Questions and answers on a minibinder for a TlpA family protein

The surface this binder covers is built mostly of loops, flanked by pieces of helix and strand, and it mixes greasy and aromatic side chains with positively charged ones. It belongs to a TlpA family protein disulfide reductase from a candidate division NC10 bacterium. Proteins of this family share the thioredoxin fold and typically handle disulfide bonds through a pair of cysteines. Every structure and every outcome here is computed by a prediction model; none has been measured in a laboratory.

Target sequence: MEAWQRTVTAGMLLLGVAGSPLAQDTSPPIGLEVGLTAPAFALPDLAGNLHSLAQHRGEVVLVNFWSTWCAPCRTEMPDLQALYETYRERGFTVLAVNLNLDGHEPVEAFVAELRLTFPILLNPRKDVGRAYRVFAIPASFLLDRQGRIAHRRVGDPAWDQPQTRALVERLLAAP
Starting binder, 70 residues: EVNKIKLGEGIYIYVDKPLDEEIIKEFKKLVEELKNKISFEEIAEAVDELAEKHGVDVYVVYDEDAEEEQ

The predicted pose of the binder on its target:
């Protein structure tokens, strides 16, 4: 009984040593499929402050690709704002990557009109949109606290559906 | 300015420059051949591939409520 308990304790110490080293070095490869690490980026917001995806590790992140000239993108924004307001204090954020080709003024006007408060990031050269292989908008990638893709959506924005909220809740409950 | 081009039944592309009518016909033909056969995502990827062959950047939008249907 005691010898078995000492063996289990020694086994736990060995597992602790084997299980603690470099867990982050075994991170999933970078890619666009569920379970993979989302491609890195750093983009300026409307105020010119740089936001990197890495700065949001520890948060559940919705990376959203949109434009002001995209009618379904505009239609989803109030629901996206409501989702953000519901969960922001629990470690949820939205990184809304804007793909407007016609300058910043339409983006600034739209953001002010709708009173959007999540980060709006500018990507007029579409290099991040290309890295995420965004062929159609709206498009979104929901990331867990380690920056791994948990869900990917193209087209129909269903931010107000119970399934979407349940997914966000599940990711927020994870360490 | 962004150019909006209807390809069929609420499927649009947005481009940063005007396209030749012959190129537009290729996009319309591609969408017509593929609609009802594959997903919207797969159509959007095929449209992007065709756009790359022509050296243009596009974004595909499905907008069933578009006022521009005739």
């Amino acid at each position: 009984m005691e010898a078995w308990q000492r063996t289990v304790t020694a086994g736990m110490l060995l597992l602790g040593v084997a299980g603690s080293p470099l867990a982050q070095d075994t991170s999933p490869p970078i890619g666009l499929e569920v379970g993979l690490t989302a491609p890195a980026f750093a983009l300026p917001d409307l105020a010119g402050n740089l936001h990197s995806l890495a700065q949001h590790r520890g948060e559940v992140v919705l990376v959203n690709f949109w434009s002001t000239w995209c009618a379904p993108c505009r239609t989803e924004m109030p629901d996206l704002q409501a989702l953000y307001e519901t969960y922001r204090e629990r470690g949820f954020t939205v990184l809304a990557v804007n793909l407007n080709l016609d300058g910043h003024e339409p983006v600034e006007a739209f953001v002010a009109e709708l009173r959007l408060t999540f980060p709006i990031l500018l990507n007029p050269r579409k290099d991040v949109g290309r890295a995420y292989r965004v062929f159609a908008i709206p498009a979104s990638f929901l990331l867990d606290r380690q920056g791994r893709i948990a869900h990917r959506r193209v087209g129909d924005p269903a931010w107000d559906q119970p399934q979407t909220r349940a997914l966000v809740e599940r990711l927020l409950a994870a360490p | 300015e962004v150019n909006k081009i209807k390809l069929g039944e609420g499927i649009y592309i947005y481009v940063d420059k005007p396209l030749d009518e012959e190129i537009i016909k290729e996009f319309k033909k591609l969408v017509e051949e593929l609609k009802n056969k594959i997903s919207f995502e797969e159509i959007a990827e095929a449209v992007d591939e065709l756009a790359e062959k022509h050296g243009v950047d596009v974004y595909v939008v499905y907008d069933e409520d578009a006022e521009e249907e005739q």

In the starting model, the binder's helix 2 and strand 3 supply most of the contacts. Phe40, Ala44 and Glu45 of helix 2 lie near the target's Phe135 and Ala136, and Glu41 and Glu45 form salt bridges with the target's Arg152 and Arg133. On strand 3, Tyr59 rests on the target's Trp69, Leu99 and Lys126, while Val60 pairs backbone to backbone with Phe135 and Ile137. Asp57, in the loop before that strand, forms salt bridges with the target's Lys126 and Arg130. Each variant below is compared with the parent sequence, the best design so far, and its substitutions are kept only if it is predicted to do better.

What happens when Tyr62, on strand 3, loses its hydroxyl through Tyr62Phe? The change is predicted to be harmless, with binding about level with the parent sequence. Tyr62 only grazes the target's Pro72, and Phe62 does the same while also brushing Ile137. The hydroxyl probably contributes little here.

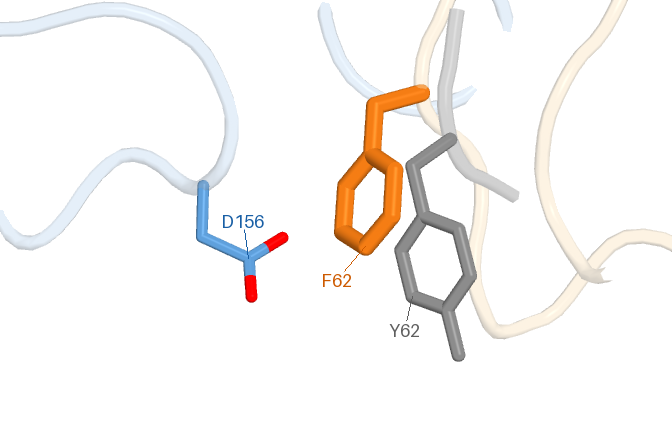
Close-up of Tyr62Phe, with the old side chain gray, the new one orange and the target's Asp156 blue. Dashes in these pictures mark polar contacts in a single prediction; the text counts only contacts that most of the models share.

Asp63 sits in the loop after strand 3, against the target's Pro72. Does an aromatic ring do better there, as in Asp63Phe? No: predicted binding is weaker. Phe63 reaches both Ala71 and Pro72, and new salt bridges from the binder's Asp48 and Glu52 to Lys126 and Arg130 appear as well. The listed contacts improve, so they don't explain the loss.

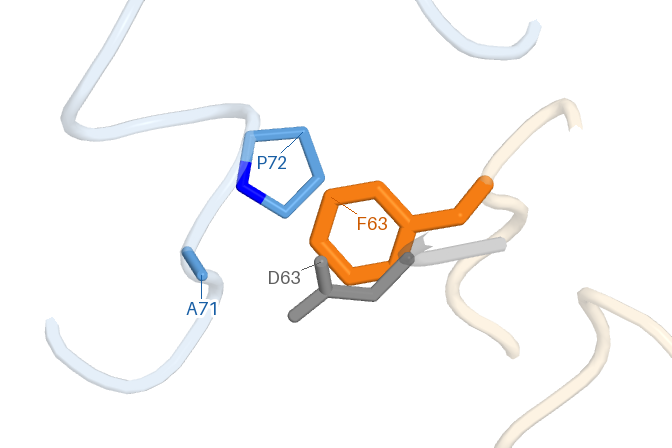
Close-up of Asp63Phe beside the target's Ala71 and Pro72.

Can three substitutions be made together: Val2Thr in the first loop, with Ala44Pro and Asp48Glu in helix 2? This variant is predicted to bind about as well as the parent sequence. Thr2 keeps Trp69 but loses Leu101 and Asp102; Pro44 touches Ala136 as well as Phe135; Glu48 stays on Phe135. Glu41 loses its contacts with Arg152 and Val154. Gains and losses may cancel, but the individual effects can't be separated.

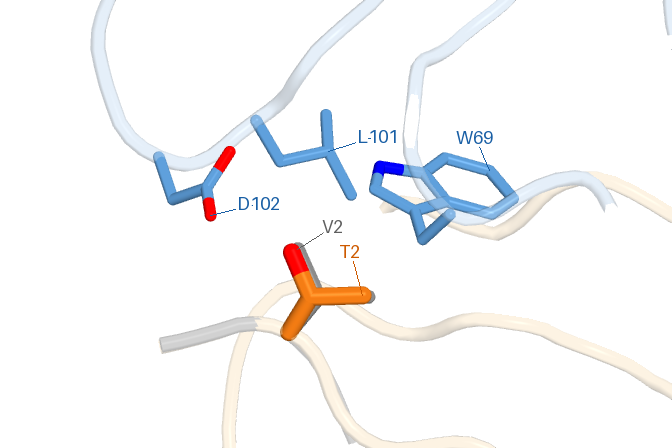
Close-up of Val2Thr, with the target's Trp69, Leu101 and Asp102.

What if bulk is added at three places, with Glu41Trp and Asp48Tyr on helix 2 and Val61Phe on strand 3? The combination is a poorer predicted binder. Trp41 gives up the salt bridge with Arg152 for contacts with Val154 and Gly155. Tyr48 stays on Phe135, while Phe61 leaves Cys70 and Pro72 for Trp69, and Tyr14 loses its hydrogen bond to the backbone of Trp69. The lost charge pairing may contribute, though no single substitution can be blamed.

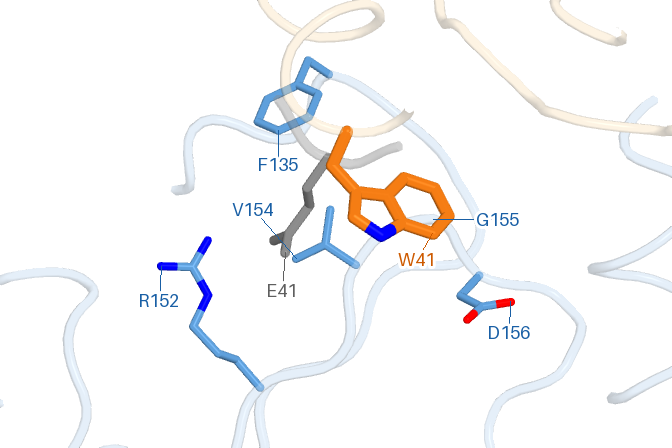
Close-up of Glu41Trp, with the target's Phe135, Arg152, Val154, Gly155 and Asp156.

How does the binder fare with Glu41Asp, Tyr59Lys and Val61Ala together? It is predicted to bind much more weakly. The model no longer places the binder reliably, so there are no new contacts to read. One plausible factor is charge: Lys59 would bring a positive group to a place where Tyr59 touches the target's own Lys126.

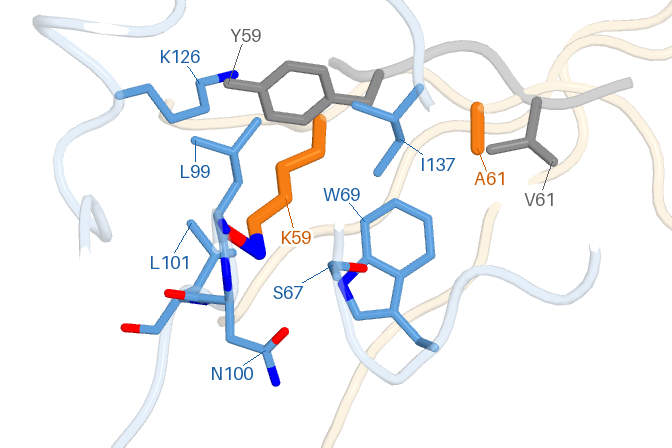
Close-up of Tyr59Lys and Val61Ala, with the target's Ser67, Trp69, Leu99, Asn100, Leu101, Lys126 and Ile137.

Asp57 carries a negative charge on a short side chain. What does the longer Asp57Glu do? Predicted binding is much stronger, so Glu57 is carried forward into the parent sequence. Asp57 forms salt bridges with Lys126 and Arg130; Glu57 keeps the one with Lys126 and gains contact with Leu101, although the Arg130 bridge is absent from this model. The extra length, with the charge preserved, probably suits this spot.

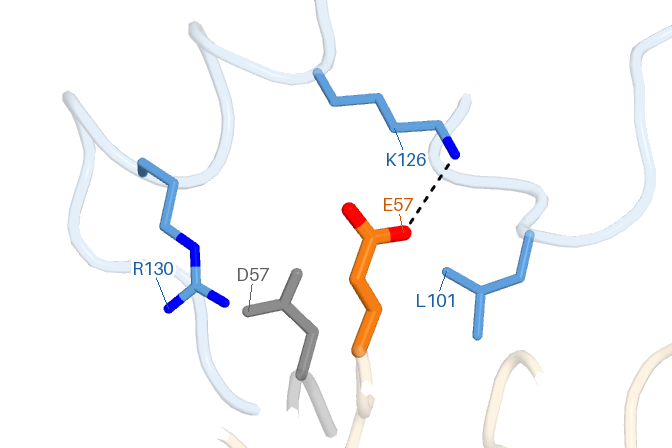
Close-up of Asp57Glu, with the target's Leu101, Lys126 and Arg130.

What follows from Ala44Leu in helix 2, Tyr59Ala on strand 3 and Asp63Glu in the loop beyond, all at once? The result is a much poorer predicted binder. Leu44 moves from Phe135 to Ala136, Ala59 loses Leu99 and Leu101, and Glu63 stays on Pro72. The whole binder also shifts on the target, and Val2 loses its contacts with Trp69 and Leu101. Shrinking the large aromatic Tyr59 is a likely contributor, but the variant doesn't isolate it.

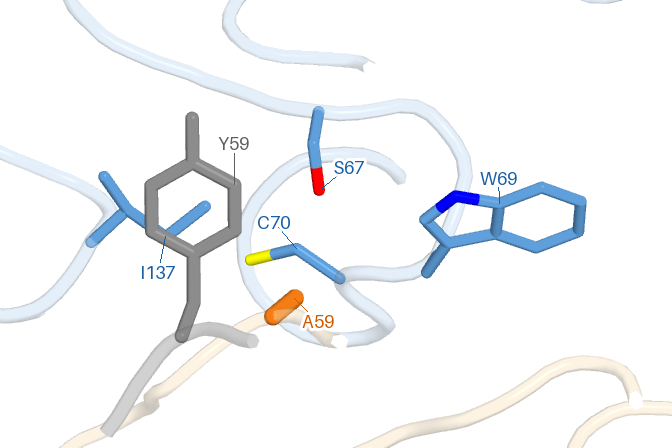
Close-up of Tyr59Ala, with the old binder laid onto the new pose and the target's Ser67, Trp69, Cys70 and Ile137 shown.

Is the ring alone enough at position 59? Tyr59Phe tests this, and it is predicted to be very harmful. Phe59 still rests on Trp69 and Leu99, and it swaps Leu101 for Lys126. Only the hydroxyl is removed, so that group seems to matter, yet the contacts show no lost hydrogen bond that would say how.

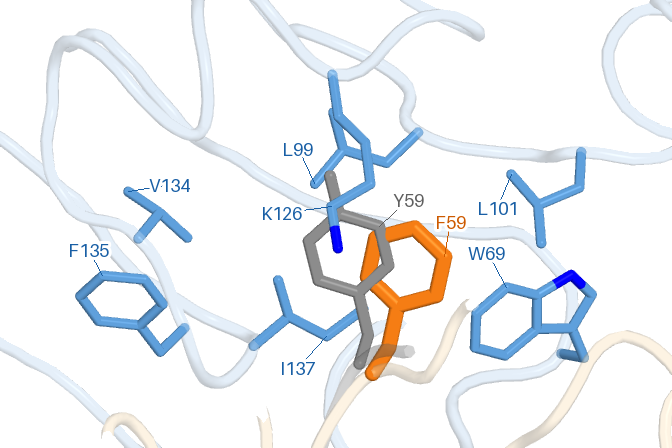
Close-up of Tyr59Phe, with the target's Trp69, Leu99, Leu101, Lys126, Val134, Phe135 and Ile137.

Val60 sits mid-strand, its side chain on the target's Ala136. Is there room for the slightly larger Val60Ile? Apparently not, as the variant is predicted to bind much more weakly. Ile60 touches Phe135 and Ala136 but keeps backbone pairing only with Ile137, losing that with Phe135. The added bulk may disturb the strand pairing.

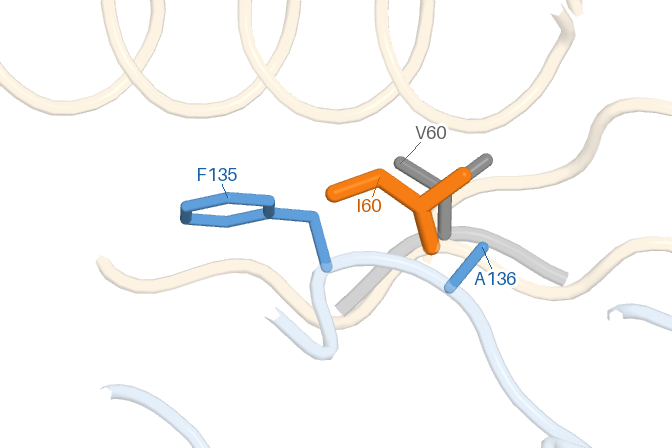
Close-up of Val60Ile, with the target's Phe135 and Ala136.

What does Glu41Phe, on helix 2, do by itself? Predicted binding is much weaker. Glu41 forms a salt bridge with Arg152 and touches Val154; Phe41 touches both residues but can't pair with the arginine's charge. Losing that pairing is the likely cost.

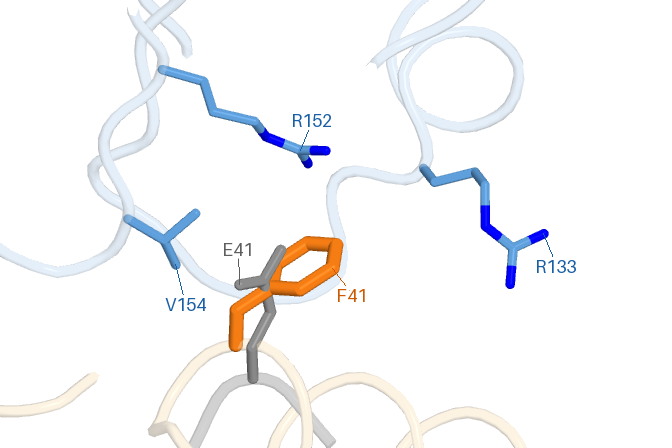
Close-up of Glu41Phe, with the target's Arg133, Arg152 and Val154.

Consider Leu34Ala in helix 1, away from the target, joined by Tyr59Ile and Val61Tyr on strand 3. Does the trio help? It is predicted to be very harmful. Ile59 loses Trp69 while touching Leu99, Leu101, Lys126 and Ile137. Tyr61 keeps Cys70 and Pro72, adds Ile137 and hydrogen-bonds to the backbone of Trp69, but Tyr14 loses its own bond there. Losing the aromatic ring at 59 may hurt, though the three effects remain tangled.

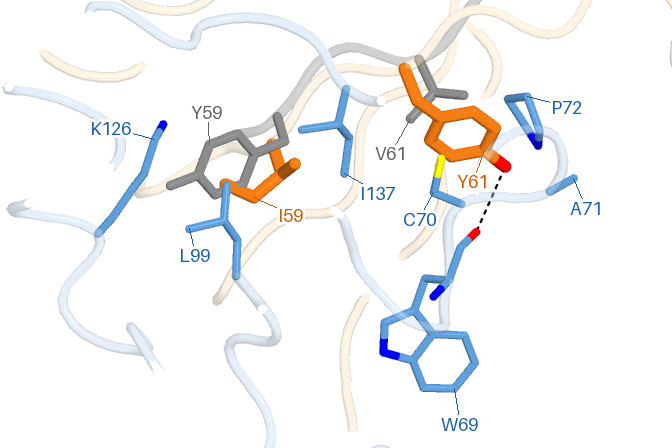
Close-up of Tyr59Ile and Val61Tyr, with the target's Trp69, Cys70, Ala71, Pro72, Leu99, Lys126 and Ile137.

Tyr62 touches the target only lightly. Does that make Tyr62Asp safe? Far from it: this is a much poorer predicted binder. Tyr62 grazes Pro72 and Gly155, and Asp62 grazes Pro72 and Ile137. A charged group in place of an aromatic one probably suits these nonpolar neighbors badly.

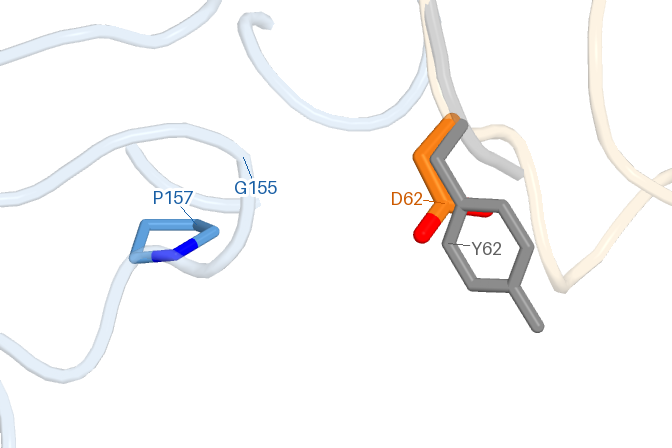
Close-up of Tyr62Asp, with the target's Gly155 and Pro157.

What of Lys25Glu in helix 1, facing away from the target, together with Phe40Leu and Asp48His in helix 2? The trio is predicted to bind more tightly, and all three substitutions join the parent sequence. Leu40 keeps Gly155 but drops Ala136, which Ala44 now touches. His48 stays on Phe135 without Asp48's salt bridge to Arg130, and Tyr59 gains Phe135. Which substitution helps is unresolved.

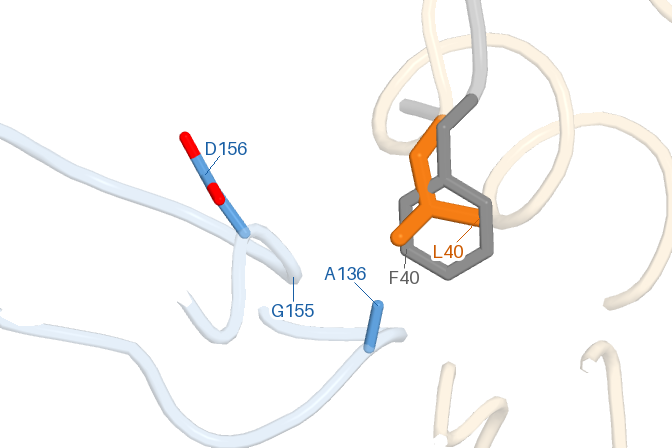
Close-up of Phe40Leu, with the target's Ala136, Gly155 and Asp156.

Do Tyr14Phe on strand 2, Asp16Asn in a loop and Ile38Val in another loop change anything when combined? Hardly: predicted binding is about the same, and the parent sequence stands. Phe14 keeps Trp69 but loses the hydrogen bond to its backbone, and Asn16 only grazes Leu101. Those contacts may matter little, or their loss may be offset within the trio.

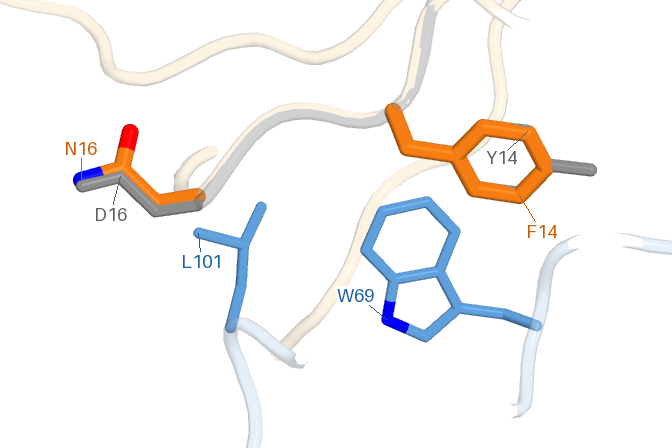
Close-up of Tyr14Phe and Asp16Asn, with the target's Trp69 and Leu101.

And Ile38Val alone? It is predicted to be harmful, even though the trio containing it holds level. Neither side chain steadily touches the target; the only listed change is that Tyr62 loses Pro157. The contacts don't settle why, and the contrast warns against simply adding up effects.

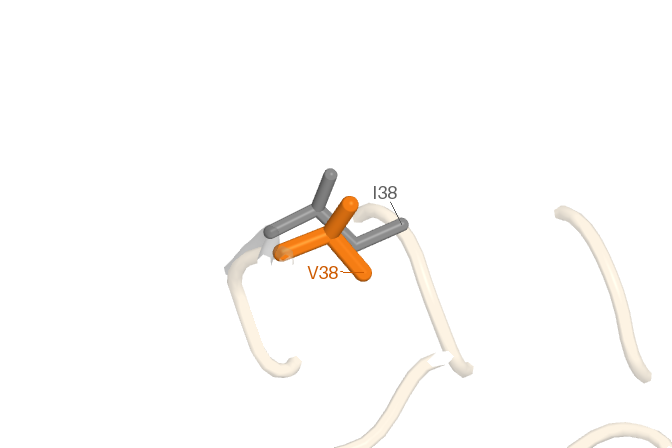
Close-up of Ile38Val, with no target residue near enough to be drawn.

Could a small polar side chain serve at position 59, as in Tyr59Thr? Predicted binding is much weaker. Thr59 gains a hydrogen bond to Lys126 and touches Ile137, but it loses Leu99, Leu101 and Phe135, while Val60 loses its backbone pairing with Phe135. Threonine is probably too small to replace the tyrosine's broad contact.

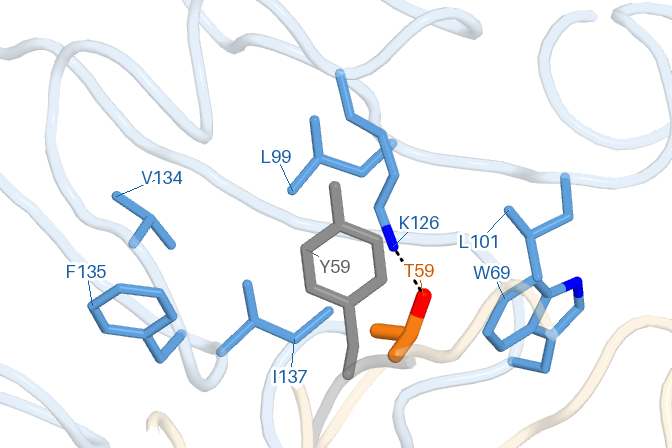
Close-up of Tyr59Thr, with the target's Trp69, Leu99, Leu101, Lys126, Val134, Phe135 and Ile137.

The overall best design therefore carries Lys25Glu, Phe40Leu, Asp48His and Asp57Glu, and it is predicted to bind much more tightly than the starting binder. In its model, Glu57 forms salt bridges with both Lys126 and Arg130 and touches Leu101.

Final binder: EVNKIKLGEGIYIYVDKPLDEEIIEEFKKLVEELKNKISLEEIAEAVHELAEKHGVEVYVVYDEDAEEEQ

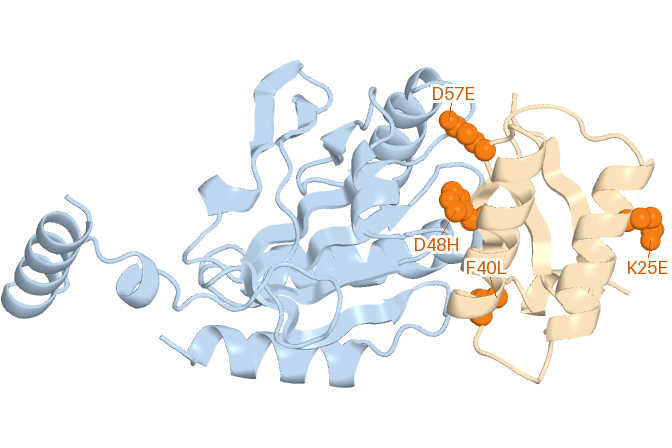
The whole final complex, with the target pale blue, the binder pale orange and the side chains that differ from the start shown as orange spheres.

What, then, does this target want from a binder? The predictions favor a tyrosine at position 59, over Trp69, Leu99, Leu101 and Phe135: every replacement tried there does much worse, alone or in company, and even phenylalanine falls short. They favor glutamate at 57, facing Lys126 and Arg130, and valine at 60, where isoleucine does badly. Glutamate at 41 looks best kept for Arg152, since phenylalanine alone is costly, although one level variant lacks that salt bridge. Position 62 accepts phenylalanine but not aspartate. Valine at 61 is the safe choice, but its replacements were tested only in mixed company. At 63, aspartate is favored over phenylalanine. Leucine at 40 and histidine at 48 come recommended only as part of a set. Above all, avoid trading away the aromatic residue at 59 or the negative charges facing the target's lysine and arginines, and don't assume that a residue without target contacts is free to change.